User: The target is a cadherin-like beta sandwich domain-containing protein from the Telluria group, possibly just one domain of it.

Target sequence: MTIVNTHYFNVPVRVFELTTPTYKAYYDYPVVNSTYPKSVIVYELTEAPAGVTFGSVEVTPAGAPFVSSIAAGGRLIILADTDSQSTTEKTYQVAITLTTPTGSVRIDPQIINSPIRR

Starting nanobody, numbered sequentially along the chain: EVQLVESGGGLVEAGGSLRLSCVASGLTSSLFFMAWFRQVPGQEREFVSHIFLFVDATYYADSVKGRFTISRDNAKNAMYLQMNELKPDDTAVYYCAATSSLPGFRTKPESYDFWGQGTQVTVSS

Predicted starting complex, target first:
């Protein structure tokens, strides 16, 4: 059995309420380049208006090699890549939906690039 | 505020195995990482392994990789270190540590907020 250490990416996310549309998100790392065979990407909601949390996450295209969860009362999104399979360069979009006091709001996606690896 | 209590240390012959346990209590739902460190008197604490609690992702120091396995039981708020193929150089006090922070470098003692009192592991040749 080959043991592969996990590499961690931390992506702080800051959310501000605007007048139209209602919310804008800023990622400290709008693009993550995952060059490791095993990685976890953690999105942390480091600044947000009251009542705003992460509500859901979807990684596209379908079949992307990530398991996702929302933790810490909606202040974290965790994406875990449990398998290395990059034989071709691939780009994934991480589509995040916020829970807000007035409903669900989709924000601009974060990008994961998975370049060709050994 | 989190309290950590280690157990399972003892004396074992070289080549043997031990399993350490760490039971966490208090505000454990806020923790992101739990880790094992070890220390020989007169030396700094040495990183052994950590586990990222939400997805059980693991990381090992090179000196123990392939011999030690970190794991956890979320229902018991417990973390374990299975230590196989023990060597005299593994003799140390083993500490459980935990953090509710997401620091960039989680292999240093400074990255951990909560510590247990330690459990002695002695490996005889």
């Amino acid at each position: 059995m080959t043991i592969v250490n996990t590499h961690y990416f931390n992506v702080p996310v800051r959310v501000f309420e605007l007048t139209t549309p209602t919310y804008k998100a800023y990622y400290d790392y709008p693009v993550v380049n995952s060059t490791y065979p095993k990685s976890v990407i953690v999105y942390e909601l480091t600044e947000a208006p009251a009542g705003v949390t992460f509500g859901s996450v979807e990684v596209t295209p379908a079949g992307a090699p990530f398991v996702s969860s929302i933790a810490a009362g909606g202040r974290l999104i965790i994406l875990a890549d449990t398998d290395s399979q990059s034989t071709t360069e691939k780009t994934y979009q991480v589509a995040i939906t916020l829970t807000t006091p007035t409903g669900s709001v989709r924000i601009d996606p974060q990008i994961i690039n998975s370049p060709i690896r050994r | 505020e989190v309290q950590l209590v280690e157990s399972g240390g003892g004396l074992v012959e070289a080549g043997g195995s031990l399993r350490l346990s760490c039971v966490a209590s208090g505000l454990t739902s806020s923790l992101f990482f739990m880790a094992w460190f070890r220390q020989v008197p007169g030396q700094e604490r040495e990183f052994v392994s950590h586990i990222f609690l939400f997805v059980d992702a693991t990381y090992y120091a090179d000196s123990v990789k392939g011999r030690f396995t970190i794991s956890r039981d979320n229902a018991k708020n417990a973390m374990y270190l299975q230590m196989n193929e023990l060597k005299p150089d593994d003799t140390a006090v083993y500490y459980c540590a935990a953090t509710s922070s997401l620091p960039g470098f989680r292999t240093k003692p400074e990255s951990y907020d909560f510590w247990g009192q330690g459990t002695q592991v002695t490996v005889s040749s």

Expert: Every structure and effect described here is a prediction, with no measurements behind it.

User: Does p.His50Ser leave binding intact?

Expert: No, it is predicted to impair binding. His50, in the binder's CDR2, both hydrogen-bonds to the target's Tyr8 and packs against it. With serine, no reliable pose emerges. Serine can form hydrogen bonds too, but it is probably too short to replace the ring. The starting nanobody remains the working design.

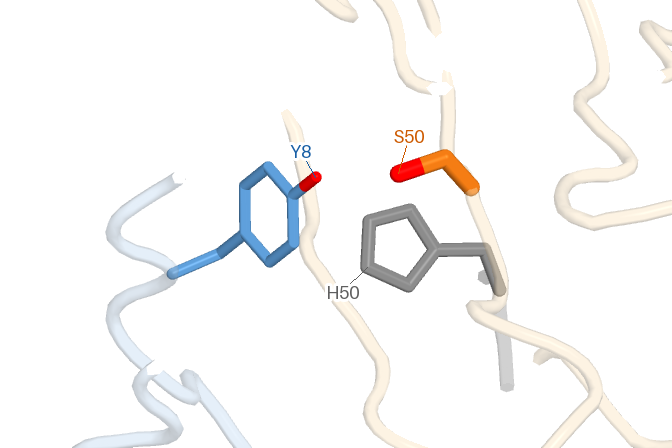
The p.His50Ser site beside Tyr8, with the old side chain gray, the new one orange and target residues blue. Throughout, dashed lines are the polar contacts of just the one model drawn; only those that persist from model to model count as bonds in the text.

User: Would p.Phe33Leu disrupt binding to the target?

Expert: Yes, the prediction is for weaker binding. Phe33, in CDR1, also rests against the target's Tyr8, and the leucine variant has no dependable placement. Leucine keeps the hydrophobic character but loses the flat aromatic face, which may be what suits a tyrosine neighbor.

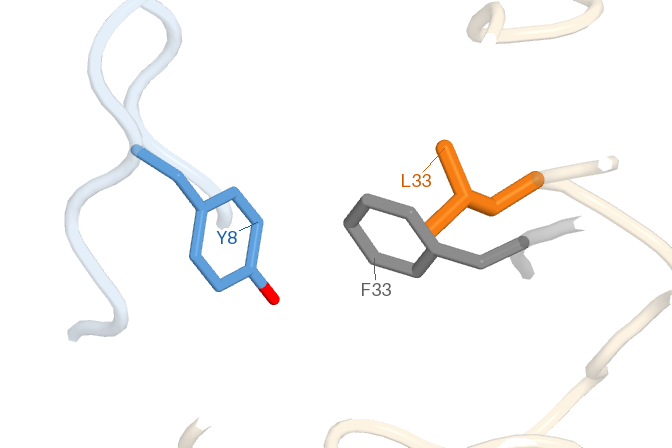
Close-up of p.Phe33Leu with the target's Tyr8.

User: Does p.Phe33Gly make this a better or a worse binder?

Expert: A much worse one, as modelled. Glycine removes the side chain that meets the target's Tyr8, and the complex cannot be placed with confidence. It likely leaves a gap and loosens the loop as well.

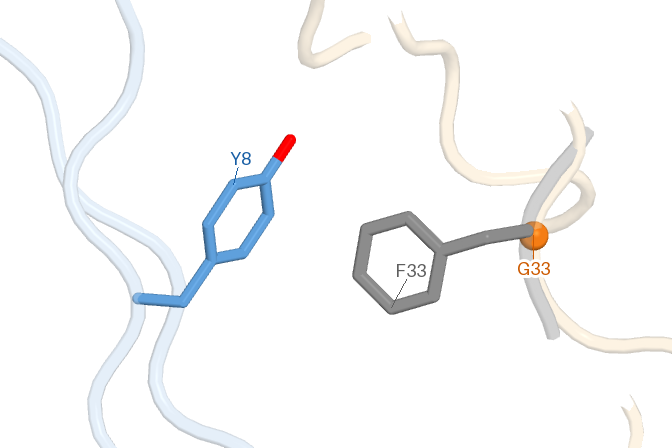
The p.Phe33Gly variant laid onto the earlier pose, near the target's Tyr8.

User: Does binding survive p.Phe33Ile intact?

Expert: No, it is expected to suffer. Again there is no trustworthy pose. Isoleucine is hydrophobic, but its branched shape seems a poor substitute for a ring against the target's Tyr8. The working design keeps Phe33.

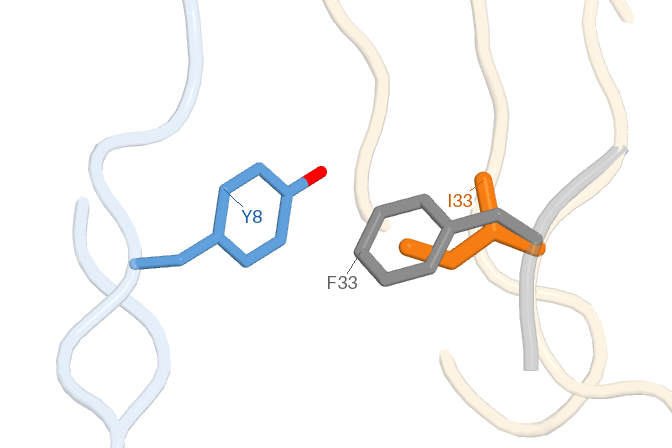
The p.Phe33Ile variant overlaid on the earlier pose, with the target's Tyr8.

User: Would p.Lys108Arg disrupt binding?

Expert: No, it enhances predicted binding. Neither lysine nor arginine at this CDR3 position touches the target consistently, so the contacts do not explain the gain. Both are positively charged, and an effect on the loop's shape is only a guess. Arg108 joins the working design.

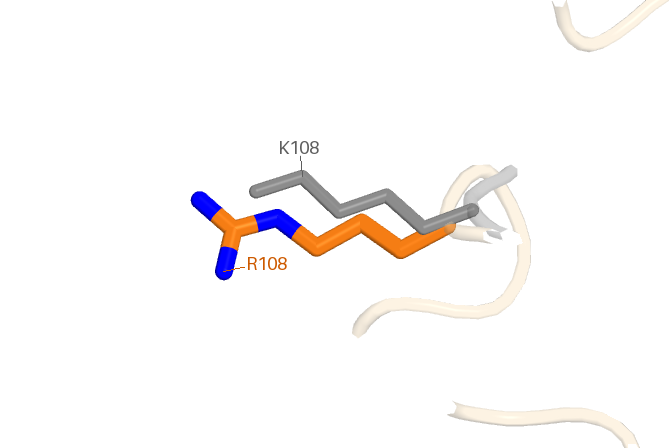
Close-up of p.Lys108Arg, with no target residue near enough to draw.

User: Is the binder better or worse with p.Ala57Ile?

Expert: Far worse, by prediction. Ala57, in CDR2, nestles against the target's Thr6 and Tyr8, and its backbone hydrogen-bonds to Tyr8. The isoleucine variant finds no convincing pose. Next door, the binder's Thr58 pairs backbone to backbone with Thr6, so a bulky branch here may prevent that close approach.

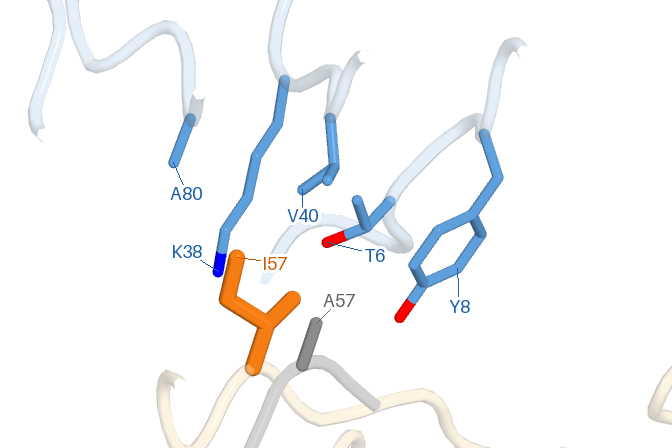
The p.Ala57Ile site among target residues Thr6, Tyr8, Lys38, Val40 and Ala80.

User: Does p.Pro103Arg leave binding intact?

Expert: Yes, and it is predicted to improve it. In the working design, Pro103 of CDR3 lies against the target's Tyr8. Arginine trades that contact for a salt bridge with the target's Glu44. Pairing a long, positive side chain with this acidic strand residue plausibly explains the gain, and Arg103 is carried forward alongside Arg108.

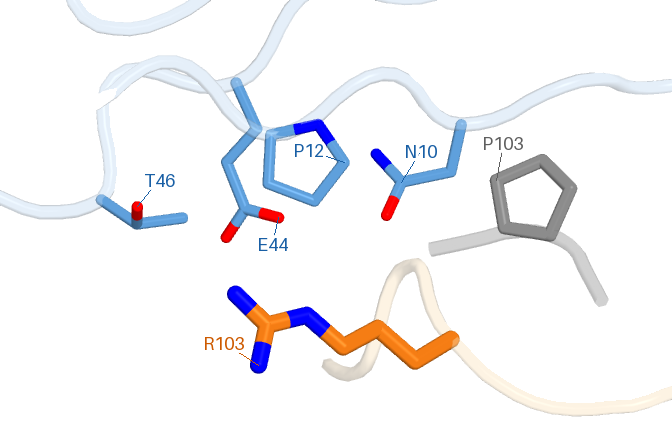
The p.Pro103Arg site, with the old binder laid onto the new pose, near target residues Asn10, Pro12, Glu44 and Thr46.

User: Would p.Arg103Trp disrupt binding to the target?

Expert: Yes, modelled binding weakens. The salt bridge to the target's Glu44 disappears, and tryptophan makes no lasting contact in its place. Size apparently cannot stand in for charge, so Arg103 stays.

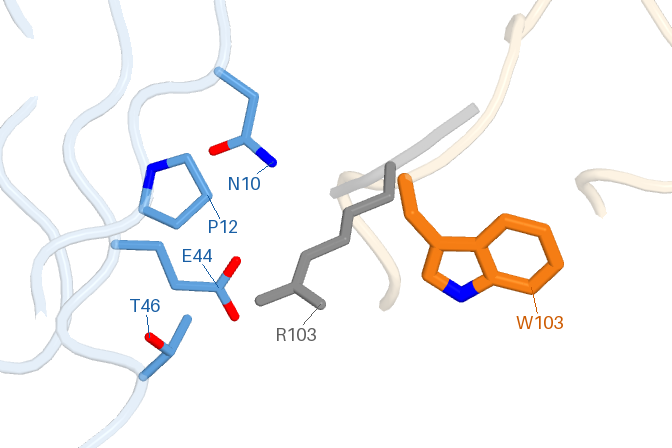
Close-up of p.Arg103Trp with target residues Asn10, Pro12, Glu44 and Thr46.

User: Does p.Gly104Pro give a better or a worse binder?

Expert: A worse binder, in the predictions. Neither residue keeps in touch with the target, so contacts offer no explanation. Proline restricts the backbone far more than glycine does, and it might distort CDR3 right beside Arg103. Gly104 is retained.

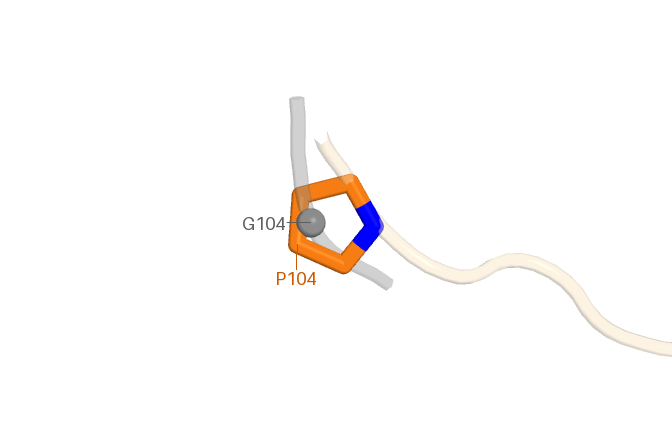
Close-up of p.Gly104Pro, with no target residue within drawing range.

User: Is binding preserved with p.Phe33Gln?

Expert: No, predicted binding falls sharply. The phenylalanine's packing on the target's Tyr8 gives way to an uncertain pose. Glutamine has some reach, but it is polar and flexible, and presumably cannot supply the same firm surface.

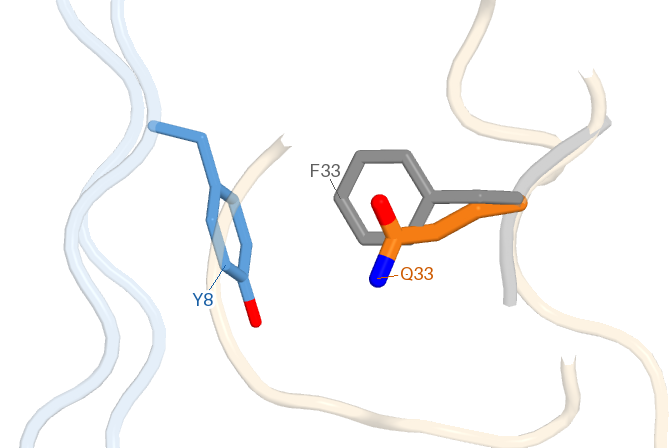
The p.Phe33Gln variant superposed on the earlier pose, beside the target's Tyr8.

User: Would p.Ala57Gly disturb binding?

Expert: No, computed binding looks about the same. In the current working design, Ala57 packs on the target's Thr6. Glycine gives that up but makes a backbone hydrogen bond to the target's Tyr8. The methyl group thus seems dispensable, though with no clear gain from removing it, alanine stays.

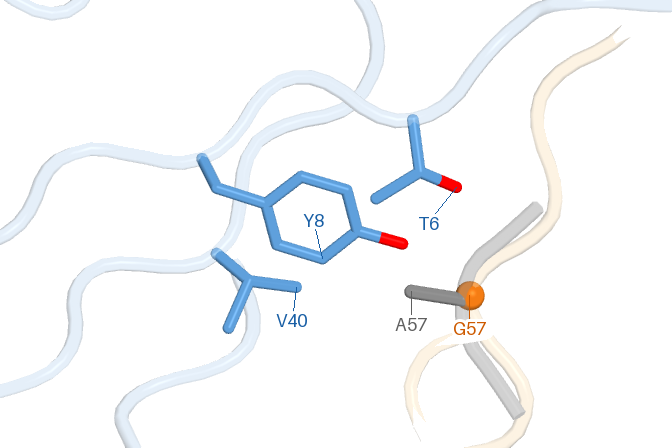
The p.Ala57Gly site with target residues Thr6, Tyr8 and Val40.

User: With Arg103 and Arg108 now present, does p.Phe33Leu make a better or a worse binder?

Expert: A far worse one than the working design, as predicted. Replacing the ring that meets the target's Tyr8 once more leaves the pose unresolved. The gains in CDR3 do not appear to make up for losing Phe33.

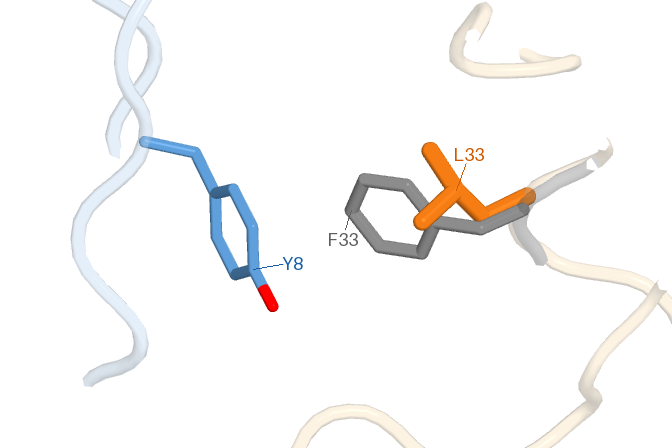
Close-up of p.Phe33Leu in the design carrying Arg103 and Arg108, with the target's Tyr8.

User: Does p.Tyr59Thr leave binding intact?

Expert: No, this candidate is predicted to bind less well. Both tyrosine and threonine at this CDR2 position pack against the target's Asn5, so the contact partner alone does not account for the drop. The larger ring may simply cover that loop residue better. Tyr59 remains.

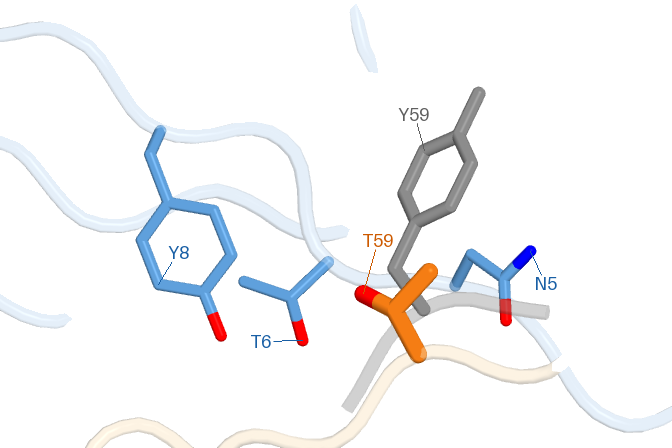
The p.Tyr59Thr site near target residues Asn5, Thr6 and Tyr8.

User: Would p.Arg103Ile disrupt binding to the target?

Expert: Yes, severely, according to the prediction. Isoleucine cannot form the salt bridge with the target's Glu44, and no credible pose is found. Proline, tryptophan and isoleucine all trail arginine here, which suggests that charge and reach matter more than hydrophobic surface.

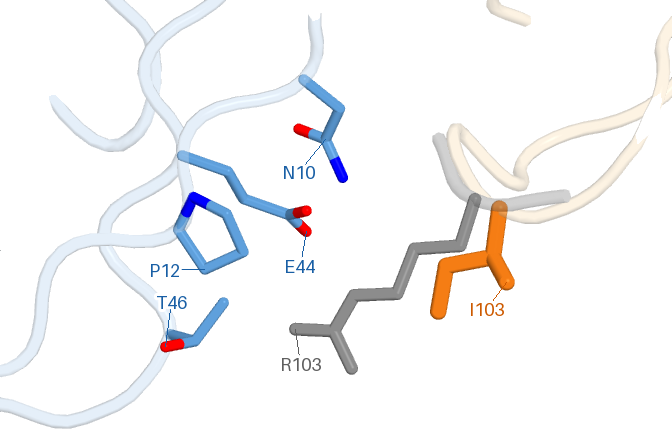
Close-up of p.Arg103Ile with target residues Asn10, Pro12, Glu44 and Thr46.

User: Does p.Phe33Tyr turn this into a better or a worse binder?

Expert: It is expected to be much worse. Tyrosine adds only a hydroxyl to the ring that packs on the target's Tyr8, yet the binder no longer docks convincingly. Being aromatic is therefore not enough. The site may lack room or a partner for a polar tip, and Phe33 stays.

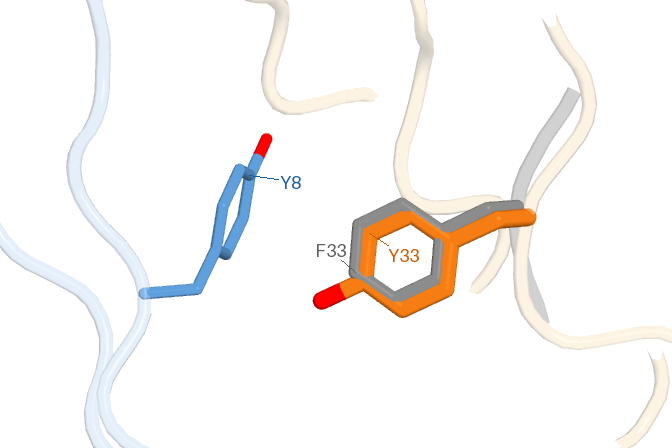
The p.Phe33Tyr site with the target's Tyr8.

User: Does binding stay intact with p.Ala57Arg?

Expert: No, predicted binding declines. Arginine keeps alanine's packing on the target's Thr6 and extends to its Lys38 and Val40. It also hydrogen-bonds to the backbones of the target's Lys38 and Asp81, while its own backbone bonds to Tyr8. These added contacts do not explain the decline, but fitting a long, charged chain into a close interface may cost more than it returns. Taken with isoleucine and glycine, this points to a preference for small residues, and Ala57 is kept.

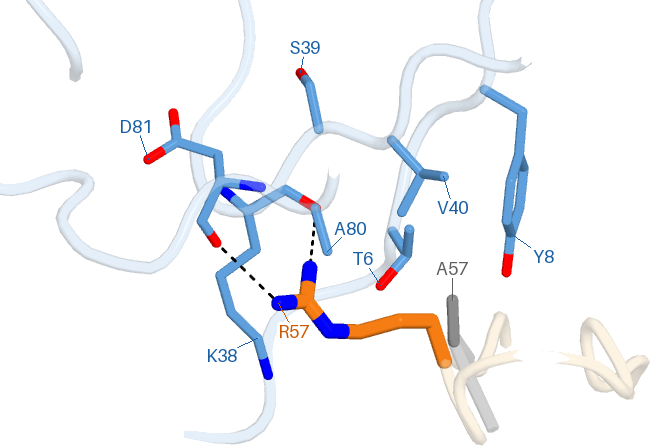
The p.Ala57Arg site among target residues including Thr6, Tyr8, Lys38, Val40 and Asp81.

User: Would p.Phe54Met disrupt binding?

Expert: No, it strengthens predicted binding. Phe54, in CDR2, lies across the target's Ala71, Leu76 and Ile78. Methionine touches only Ile78, and the binder's Phe52 loses its own contact with Ile78. A flexible hydrophobic chain may settle more comfortably on this nonpolar patch, though the contacts alone do not show why. Met54 enters the working design.

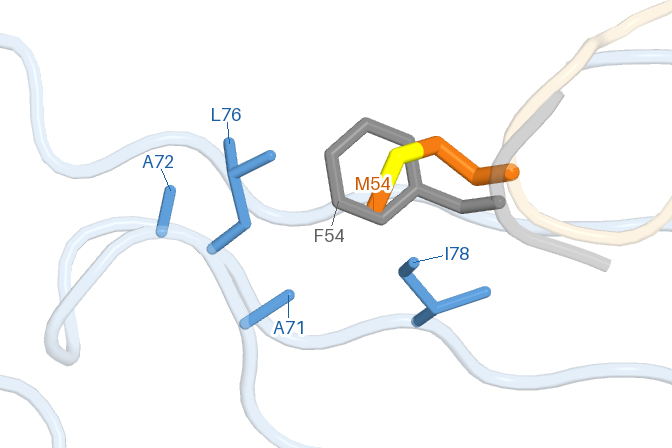
Close-up of p.Phe54Met with target residues Ala71, Ala72, Leu76 and Ile78.

User: Which design comes out best overall?

Expert: The one carrying p.Phe54Met/p.Pro103Arg/p.Lys108Arg. It is predicted to bind far better than the starting nanobody, although confidence in its modelled interface is only moderate.

Its sequence is: EVQLVESGGGLVEAGGSLRLSCVASGLTSSLFFMAWFRQVPGQEREFVSHIFLMVDATYYADSVKGRFTISRDNAKNAMYLQMNELKPDDTAVYYCAATSSLRGFRTRPESYDFWGQGTQVTVSS

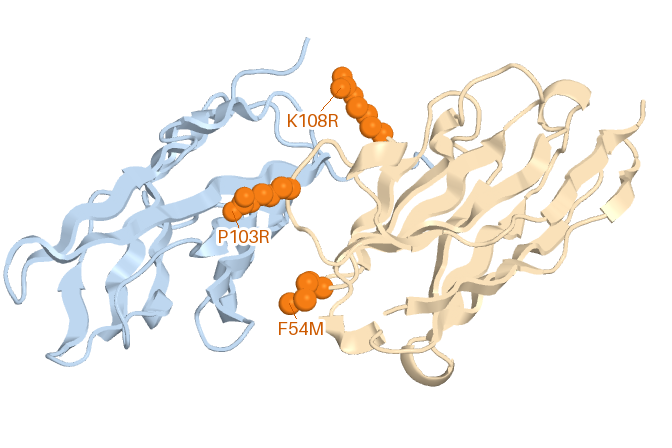
The whole final complex, with the target pale blue, the binder pale orange and the side chains changed by p.Phe54Met/p.Pro103Arg/p.Lys108Arg as orange spheres.

User: What does this target want from a binder?

Expert: The predictions favor a close fit around the target's Tyr8, which the binder's Phe33, Phe52 and Arg106 pack against. Phenylalanine beats every alternative tried at position 33. Histidine is preferred over serine at 50, although its contact with Tyr8 is seen in the starting complex and not the final one.

Along the target's N-terminal stretch, the binder's Thr58 pairs with the backbone of Thr6, Tyr59 covers Asn5 and His7, and framework residues Tyr60 and Lys65 hold Ile3. The models favor alanine or glycine at 57, and tyrosine over threonine at 59.

The target's nonpolar strand residues meet hydrophobic binder side chains: Phe52 on Val40 and Val42, Phe32 and Leu102 on Leu76, and Met54 on Ile78. Of these, only position 54 is varied, and methionine is favored over phenylalanine. The target's Glu44 is best served by arginine at 103. Away from direct contact, the predictions prefer glycine at 104 and arginine at 108.

They argue against replacing Phe33, even with tyrosine, and against bulk at 57, hydrophobic residues at 103 and proline at 104. Extra contacts are no guarantee of stronger predicted binding, since Arg57 adds them and fares worse, while Met54 sheds them and fares better.